User: The target is the extradiol ring-cleavage dioxygenase LigAB LigA subunit domain-containing protein from Comamonadaceae.

Target sequence: MNAIKQAKNHIAKNPFTESAKTFADLVLSLESQEPFRLERLYELDLGDFDLALAMLKEWRLERYYAGKAKLYDFALQLNQLDTTTAQPAETAPTR

Starting minibinder: GLSIDEIVRIAARLAREAFDLSDDATLKAYVGRKGDNIQVWLTFEDGDKLYVANYRVDVNSDEITRLYIDVDDYD

The two are predicted to dock like this:
Amino acid sequence: MNAIKQAKNHIAKNPFTESAKTFADLVLSLESQEPFRLERLYELDLGDFDLALAMLKEWRLERYYAGKAKLYDFALQLNQLDTTTAQPAETAPTR
Amino acid sequence: GLSIDEIVRIAARLAREAFDLSDDATLKAYVGRKGDNIQVWLTFEDGDKLYVANYRVDVNSDEITRLYIDVDDYD
Repeated sequence: MNAIKQAKNHIAKNPFTESAKTFADLVLSLESQEPFRLERLYELDLGDFDLALAMLKEWRLERYYAGKAKLYDFALQLNQLDTTTAQPAETAPTR
Repeated sequence: GLSIDEIVRIAARLAREAFDLSDDATLKAYVGRKGDNIQVWLTFEDGDKLYVANYRVDVNSDEITRLYIDVDDYD
């Protein structure tokens, strides 16, 4: 299982869900001194909870795995967004 | 400076070119701002693949930087 890749794809698909934000904040906490409230994991559905635990297990095993870098970058980008200005946007071709 | 709509359209065109996608491909986009930076978060699903690109725009210079590009198997 590649839980770090799955977590990256989870955030990438729907970055503004509460679950995606929980994953992003968790990943940032792993690489910083920022605290993370464990009760947020409790609020995930069971599948996402299991994914979060699997990601944590993988995180401790490999420090410089390419997937960690990609996931951390997504987490940092989401954390830097102002949620009051974050919004879906249209990408239809301009003609 | 560029409007949000213009920035999204430019980023989507750049992403379609980078992924060799048709001009008709509709990418899912999310836009956010922090300080002088606007970020465009773009995804596209095609069969079993997830395409991801992130761009940053400096609102002072309108410079567009590609922060991330990748294609992974979906799930």

Advisor: All structures and binding changes here are computed predictions, unconfirmed by measurement.

User: Does the first step, K28Y+V52I+Y68D in the binder, cost any binding?

Advisor: K28 hydrogen-bonds to target K13 and N14, while V52 and Y68 rest on target F74. Yes, predicted binding drops. No reliable pose emerges, but putting a charge beside F74 may be unfavourable.

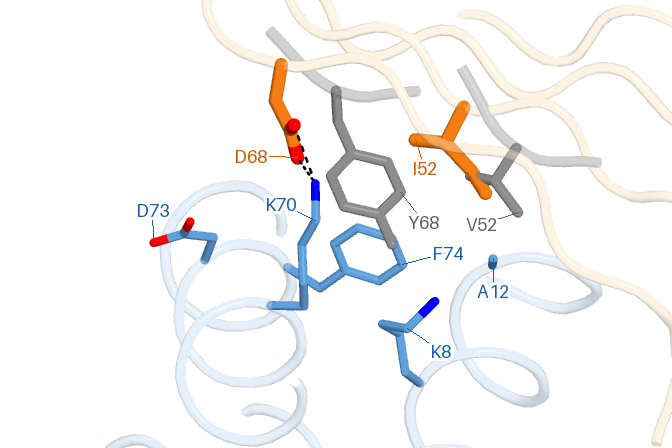
Y68D and V52I near target K70 and F74, with old side chains gray, new ones orange and target residues blue. Dashes in these pictures mark polar contacts in a single prediction; the text goes by what most predictions agree on, which may be fewer bonds.

User: How does V52Y+L67R affect the favourability of binding?

Advisor: V52, on strand 3, touches target F74; L67, on strand 4, grazes target Q77. Predicted favourability is about the same, so the baseline stays. Y52 adds a hydrogen bond to target K8 and R67 leans on Q77, without evident benefit.

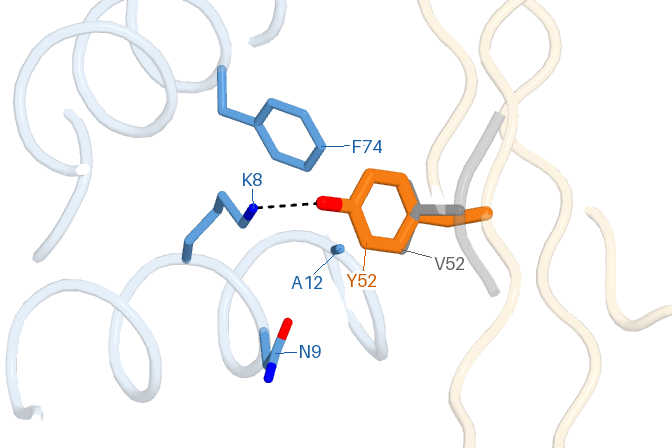
V52Y near target K8 and F74.

User: Is G32F+W41L predicted to bind less or more avidly than the baseline?

Advisor: G32 skims target T85 and A86; W41, on strand 2, spans target P15, F74, Q77, L78 and L81. Less avidly, by prediction. The pose is uncertain, though losing the broad ring without suitable compensation could explain it.

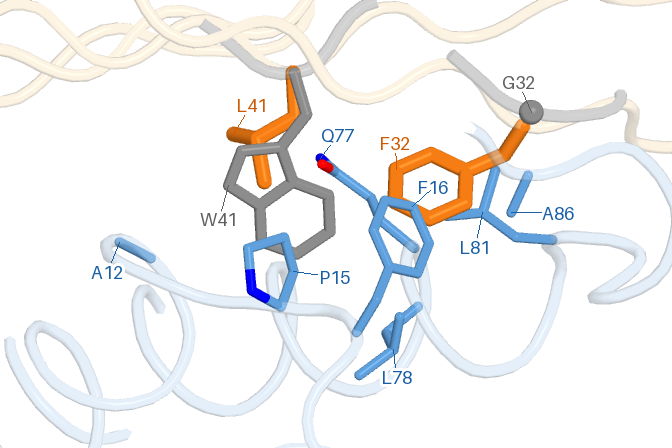
W41L and G32F, overlaid on the earlier pose, near target P15, L81 and A86.

User: Is binding preserved with A29P+L42W+L50A?

Advisor: A29 pairs its backbone with target A89, L42 brushes target T91, and L50 contacts target N9 and K13. No, it is predicted to be reduced. There is no dependable pose, but proline lacks an amide hydrogen and may disrupt the strand pairing.

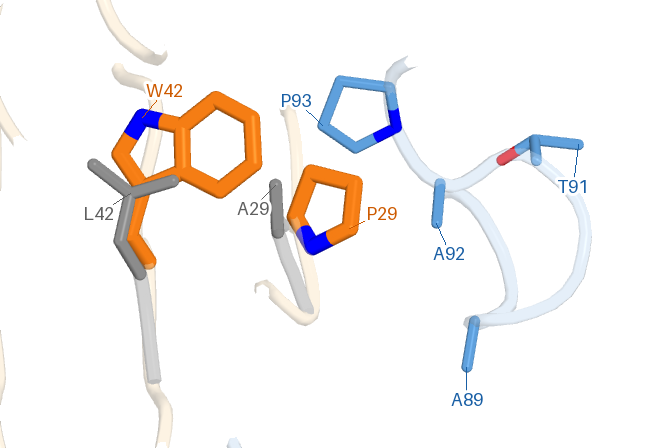
A29P and L42W near target A89 and T91.

User: How would Y30N+W41N change the interaction?

Advisor: Y30, on strand 1, lies against target P15, F16 and P88; W41 bridges P15 and the target's F74 helix. The model says it would weaken. The binder cannot be placed reliably, perhaps because too much nonpolar surface disappears at once.

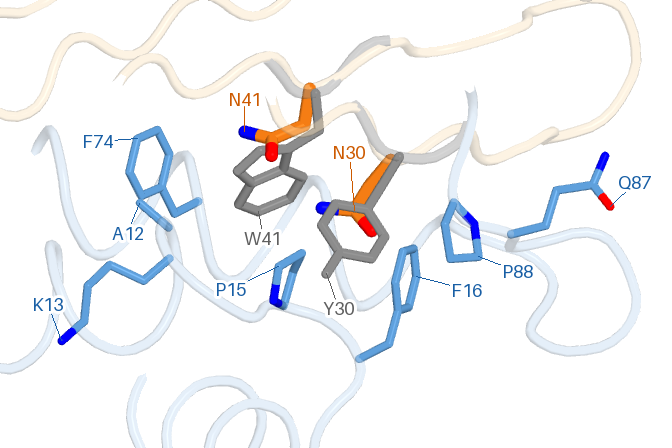
W41N and Y30N, overlaid on the earlier pose, near target P15, F16 and F74.

User: Does Y30N+D73P cost us anything?

Advisor: Y30 has those same partners, and loop residue D73 grazes target K5 and N9. No, predicted binding improves, making this the baseline. N30 keeps P15 and F16, and P73's backbone hydrogen-bonds to K5, although binder D70 loses its salt bridge to target K8. This suggests W41N was the greater liability in the previous step.

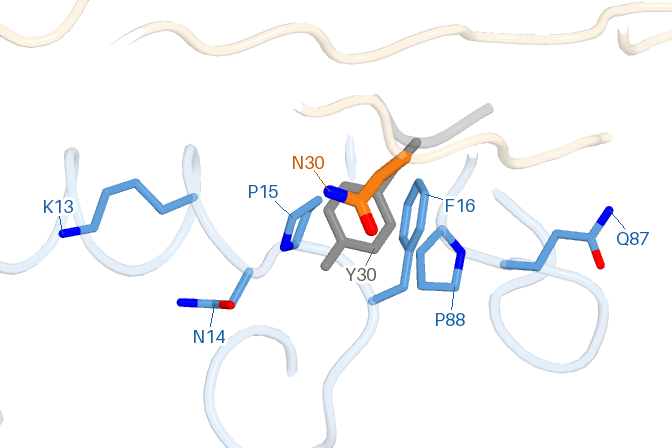
Y30N near target P15, F16 and P88.

User: What does E45K+Y74L do to binding favourability?

Advisor: E45, on strand 2, forms a salt bridge with target K13; loop residue Y74 brushes target K5, N9 and K13. Computed favourability falls sharply. No trustworthy pose results, but a lysine facing K13 would plausibly be repelled.

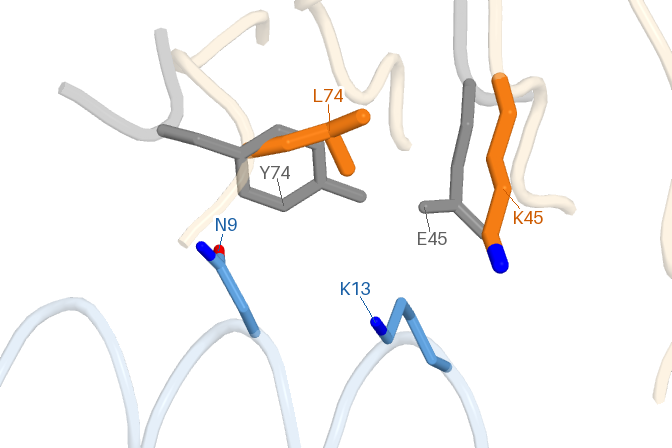
Y74L and E45K, overlaid on the earlier pose, near target N9 and K13.

User: Is K34R+V52I modelled as a less or more avid binder?

Advisor: K34, on strand 1, contacts target Q80 and L81; V52 touches target A12 and F74. It is predicted to be more avid, and both substitutions carry forward. R34 adds hydrogen bonds to the target backbone at N79 and Q80, while I52 keeps only A12. Arginine's multiple donors may help, though neither substitution is isolated.

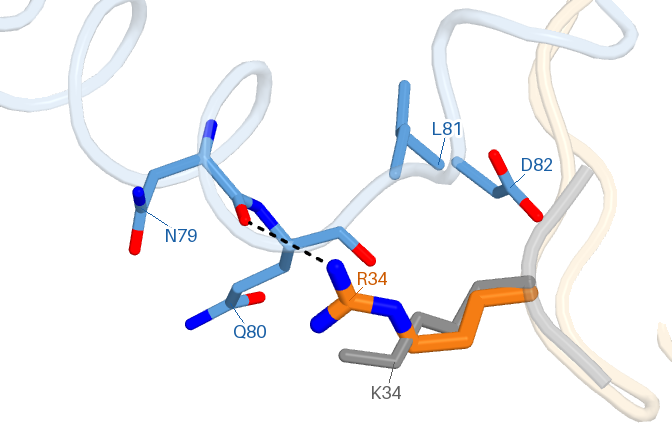
K34R near target N79, Q80 and L81.

User: Does Q39A+W41V+N54L preserve binding?

Advisor: Q39 hydrogen-bonds to target Q77 and touches L81, W41 now covers target I11, A12, P15, F74 and Q77, and N54 skims F74. Predicted binding is preserved and greatly improved, giving a new baseline.

The pose shifts: A39 meets target F16, V41 sits against target A12, P15 and F16, and L54 covers target Q77, L78 and L81. Leucine apparently takes over the helix face once served by tryptophan, which may be why a smaller residue 41 works in this combination.

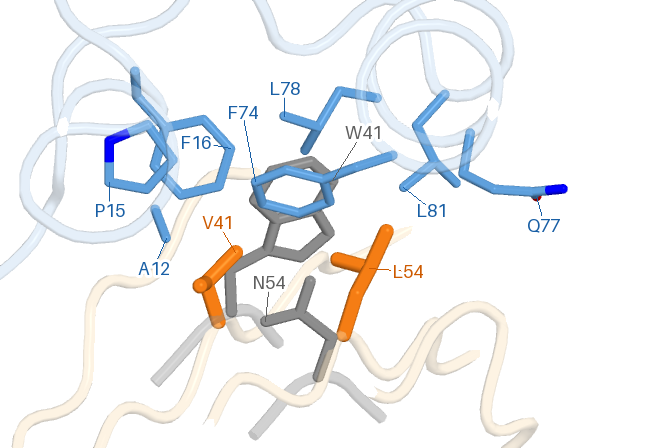
W41V and N54L near target P15, F16, L78 and L81.

User: How would D5K+L27A alter the interaction?

Advisor: D5, on helix 1, has no steady partner, and L27 only grazes target A92 and P93. Little change is expected, and the baseline stands. Neither new residue holds a contact, suggesting both positions are peripheral in this pose.

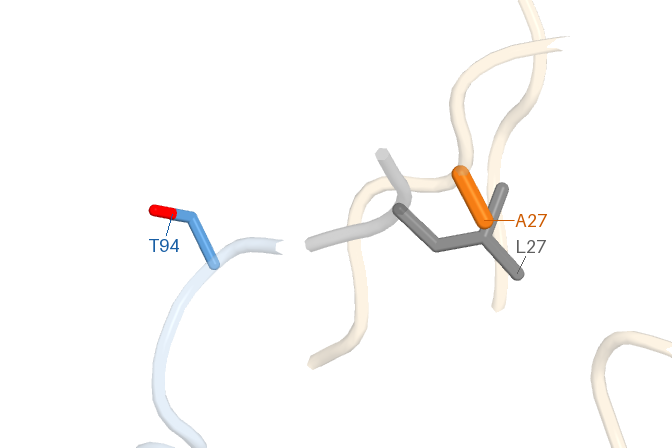
L27A near target T94.

User: Is there a binding cost to D70N+D72Y?

Advisor: Binder D70 forms salt bridges with target K8 and K70, and D72, in the following loop, also pairs with K70. Yes, the predicted loss is large. In a shifted pose, N70 scarcely reaches those lysines, while Y72 lies against them and target K5. Packing seems a poor replacement for charge pairing here.

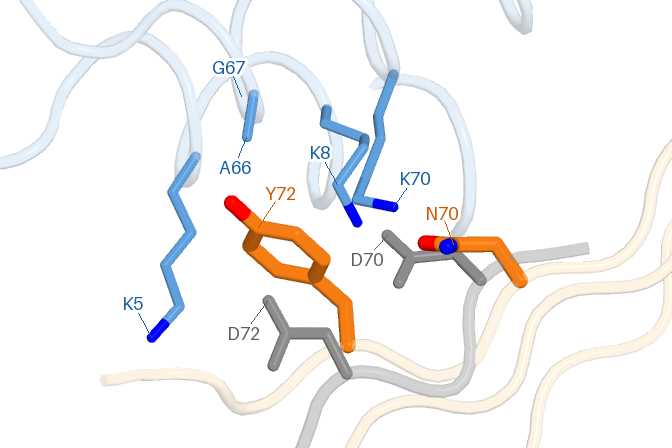
D72Y and D70N near target K5, K8 and K70.

User: How does favourability respond to G32F+L54V?

Advisor: G32 brushes target F16, and L54 covers target Q77, L78 and L81. It drops steeply in the prediction. F32 reaches target N14, P15 and F16, but V54 touches only target A12, and several contacts with target K13 vanish. Valine may be too short, or the added ring may crowd the interface.

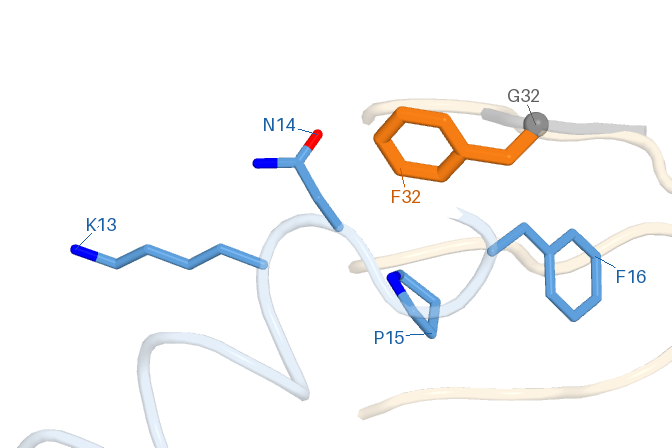
G32F near target N14, P15 and F16, with the old binder overlaid on the new pose.

User: Is N30Y+R34F+V41F expected to bind less or more avidly?

Advisor: N30 hydrogen-bonds to the backbone of target K13, R34 now forms a salt bridge with target D82, and V41 contacts target A12, P15 and F16. Much less avidly, the model predicts. The pose moves, with Y30 reaching target Q87 and P88, F34 meeting target Q80 and L81, and F41 gaining target F74 and L78. The rings probably fail to repay the lost polar bonds.

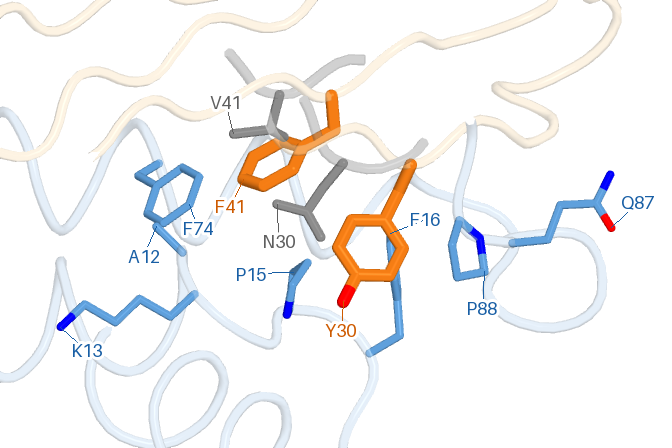
N30Y and V41F near target P15, F16 and F74.

User: Is binding maintained with R16Q+L67N?

Advisor: R16, on helix 1, hydrogen-bonds to the backbone of target T94; L67 rests on target Q77 and L81. No, modelled binding is reduced. As the pose shifts, Q16 has no stable contact and N67 keeps only Q77. Either shorter reach or lost nonpolar contact could be responsible.

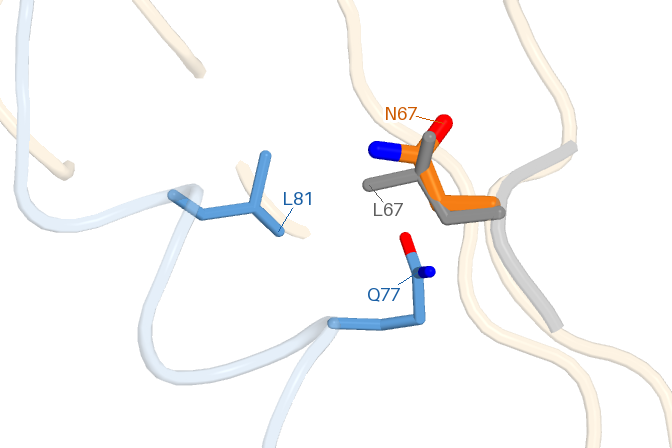
L67N near target Q77 and L81, with the old binder overlaid on the new pose.

User: What would Y68L+D75N do to the interaction?

Advisor: Y68 hydrogen-bonds to the backbone of target K70 and lies along target D73 and F74; the terminal D75 pairs with target K5. The interaction is expected to weaken greatly. In an altered pose, L68 keeps D73 and F74 without the hydrogen bond, and N75 hardly reaches K5. The missing hydroxyl and charge may both matter.

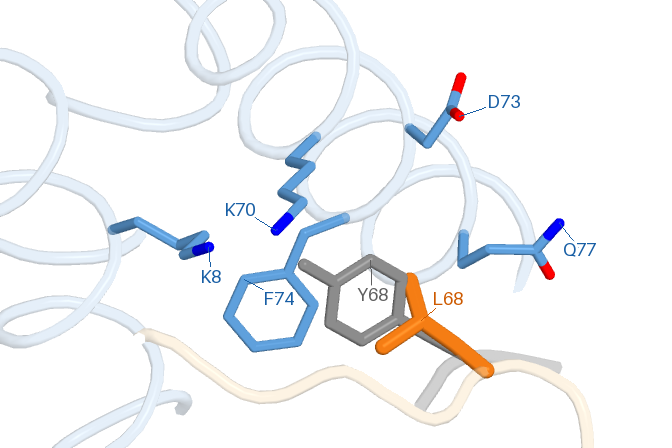
Y68L near target K70, D73 and F74.

User: Does L54Q+L67Y cost any binding?

Advisor: Both leucines contact target Q77 and L81, and L54 also touches target L78. Yes, predicted binding falls heavily. The binder shifts, and both replacements merely graze that helix. Polar glutamine probably suits the target's leucines poorly, though tyrosine's bulk may contribute.

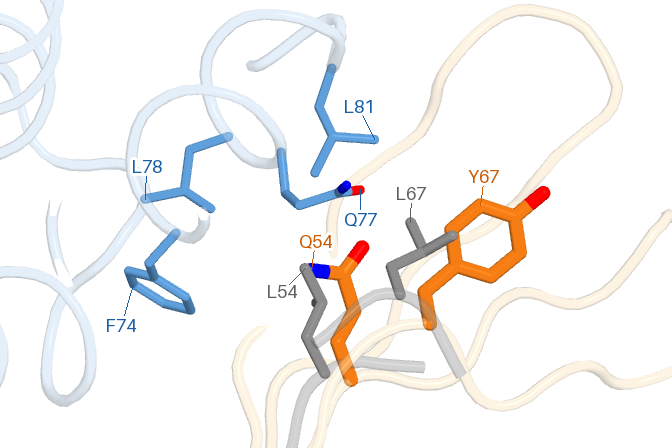
L54Q and L67Y near target Q77, L78 and L81.

User: Which design is best overall?

Advisor: The baseline carrying Y30N+K34R+Q39A+W41V+V52I+N54L+D73P, which has a confidently modelled interface and is predicted to bind far better than the start.

Final sequence: GLSIDEIVRIAARLAREAFDLSDDATLKANVGRRGDNIAVVLTFEDGDKLYIALYRVDVNSDEITRLYIDVDPYD

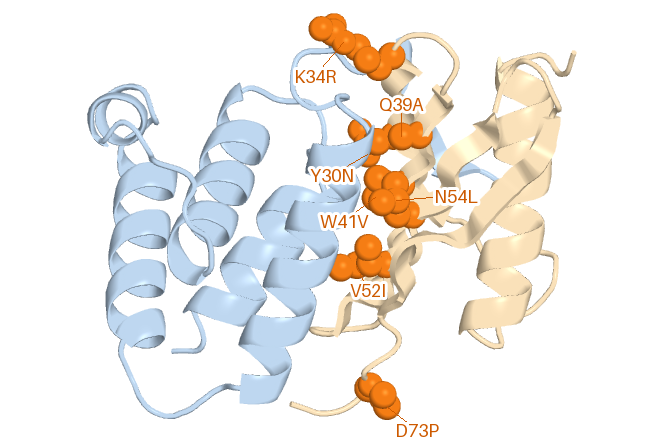
The final complex, with the target pale blue, the binder pale orange and substituted side chains as orange spheres.

User: What does this target want from a binder?

Advisor: The predictions favour a nonpolar centre on the binder's sheet: small A39 and V41 against target F16, I52 against target F74, and leucines at 54 and 67 against target Q77 and L81.

Around it, they favour acids at binder positions 45, 70, 72 and 75, facing target K13, K8, K70 and K5, and arginine at 34, facing target D82. Binder R16, N30 and Y68 supply hydrogen bonds to the target's backbone, while V31 pairs with the target strand at A89.

They disfavour neutralising or reversing those acids, a shorter or polar residue replacing L54, phenylalanine at 32, proline at 29, and shrinking W41 without the accompanying changes at 39 and 54. Because the substitutions come in groups, each single-position preference remains an inference.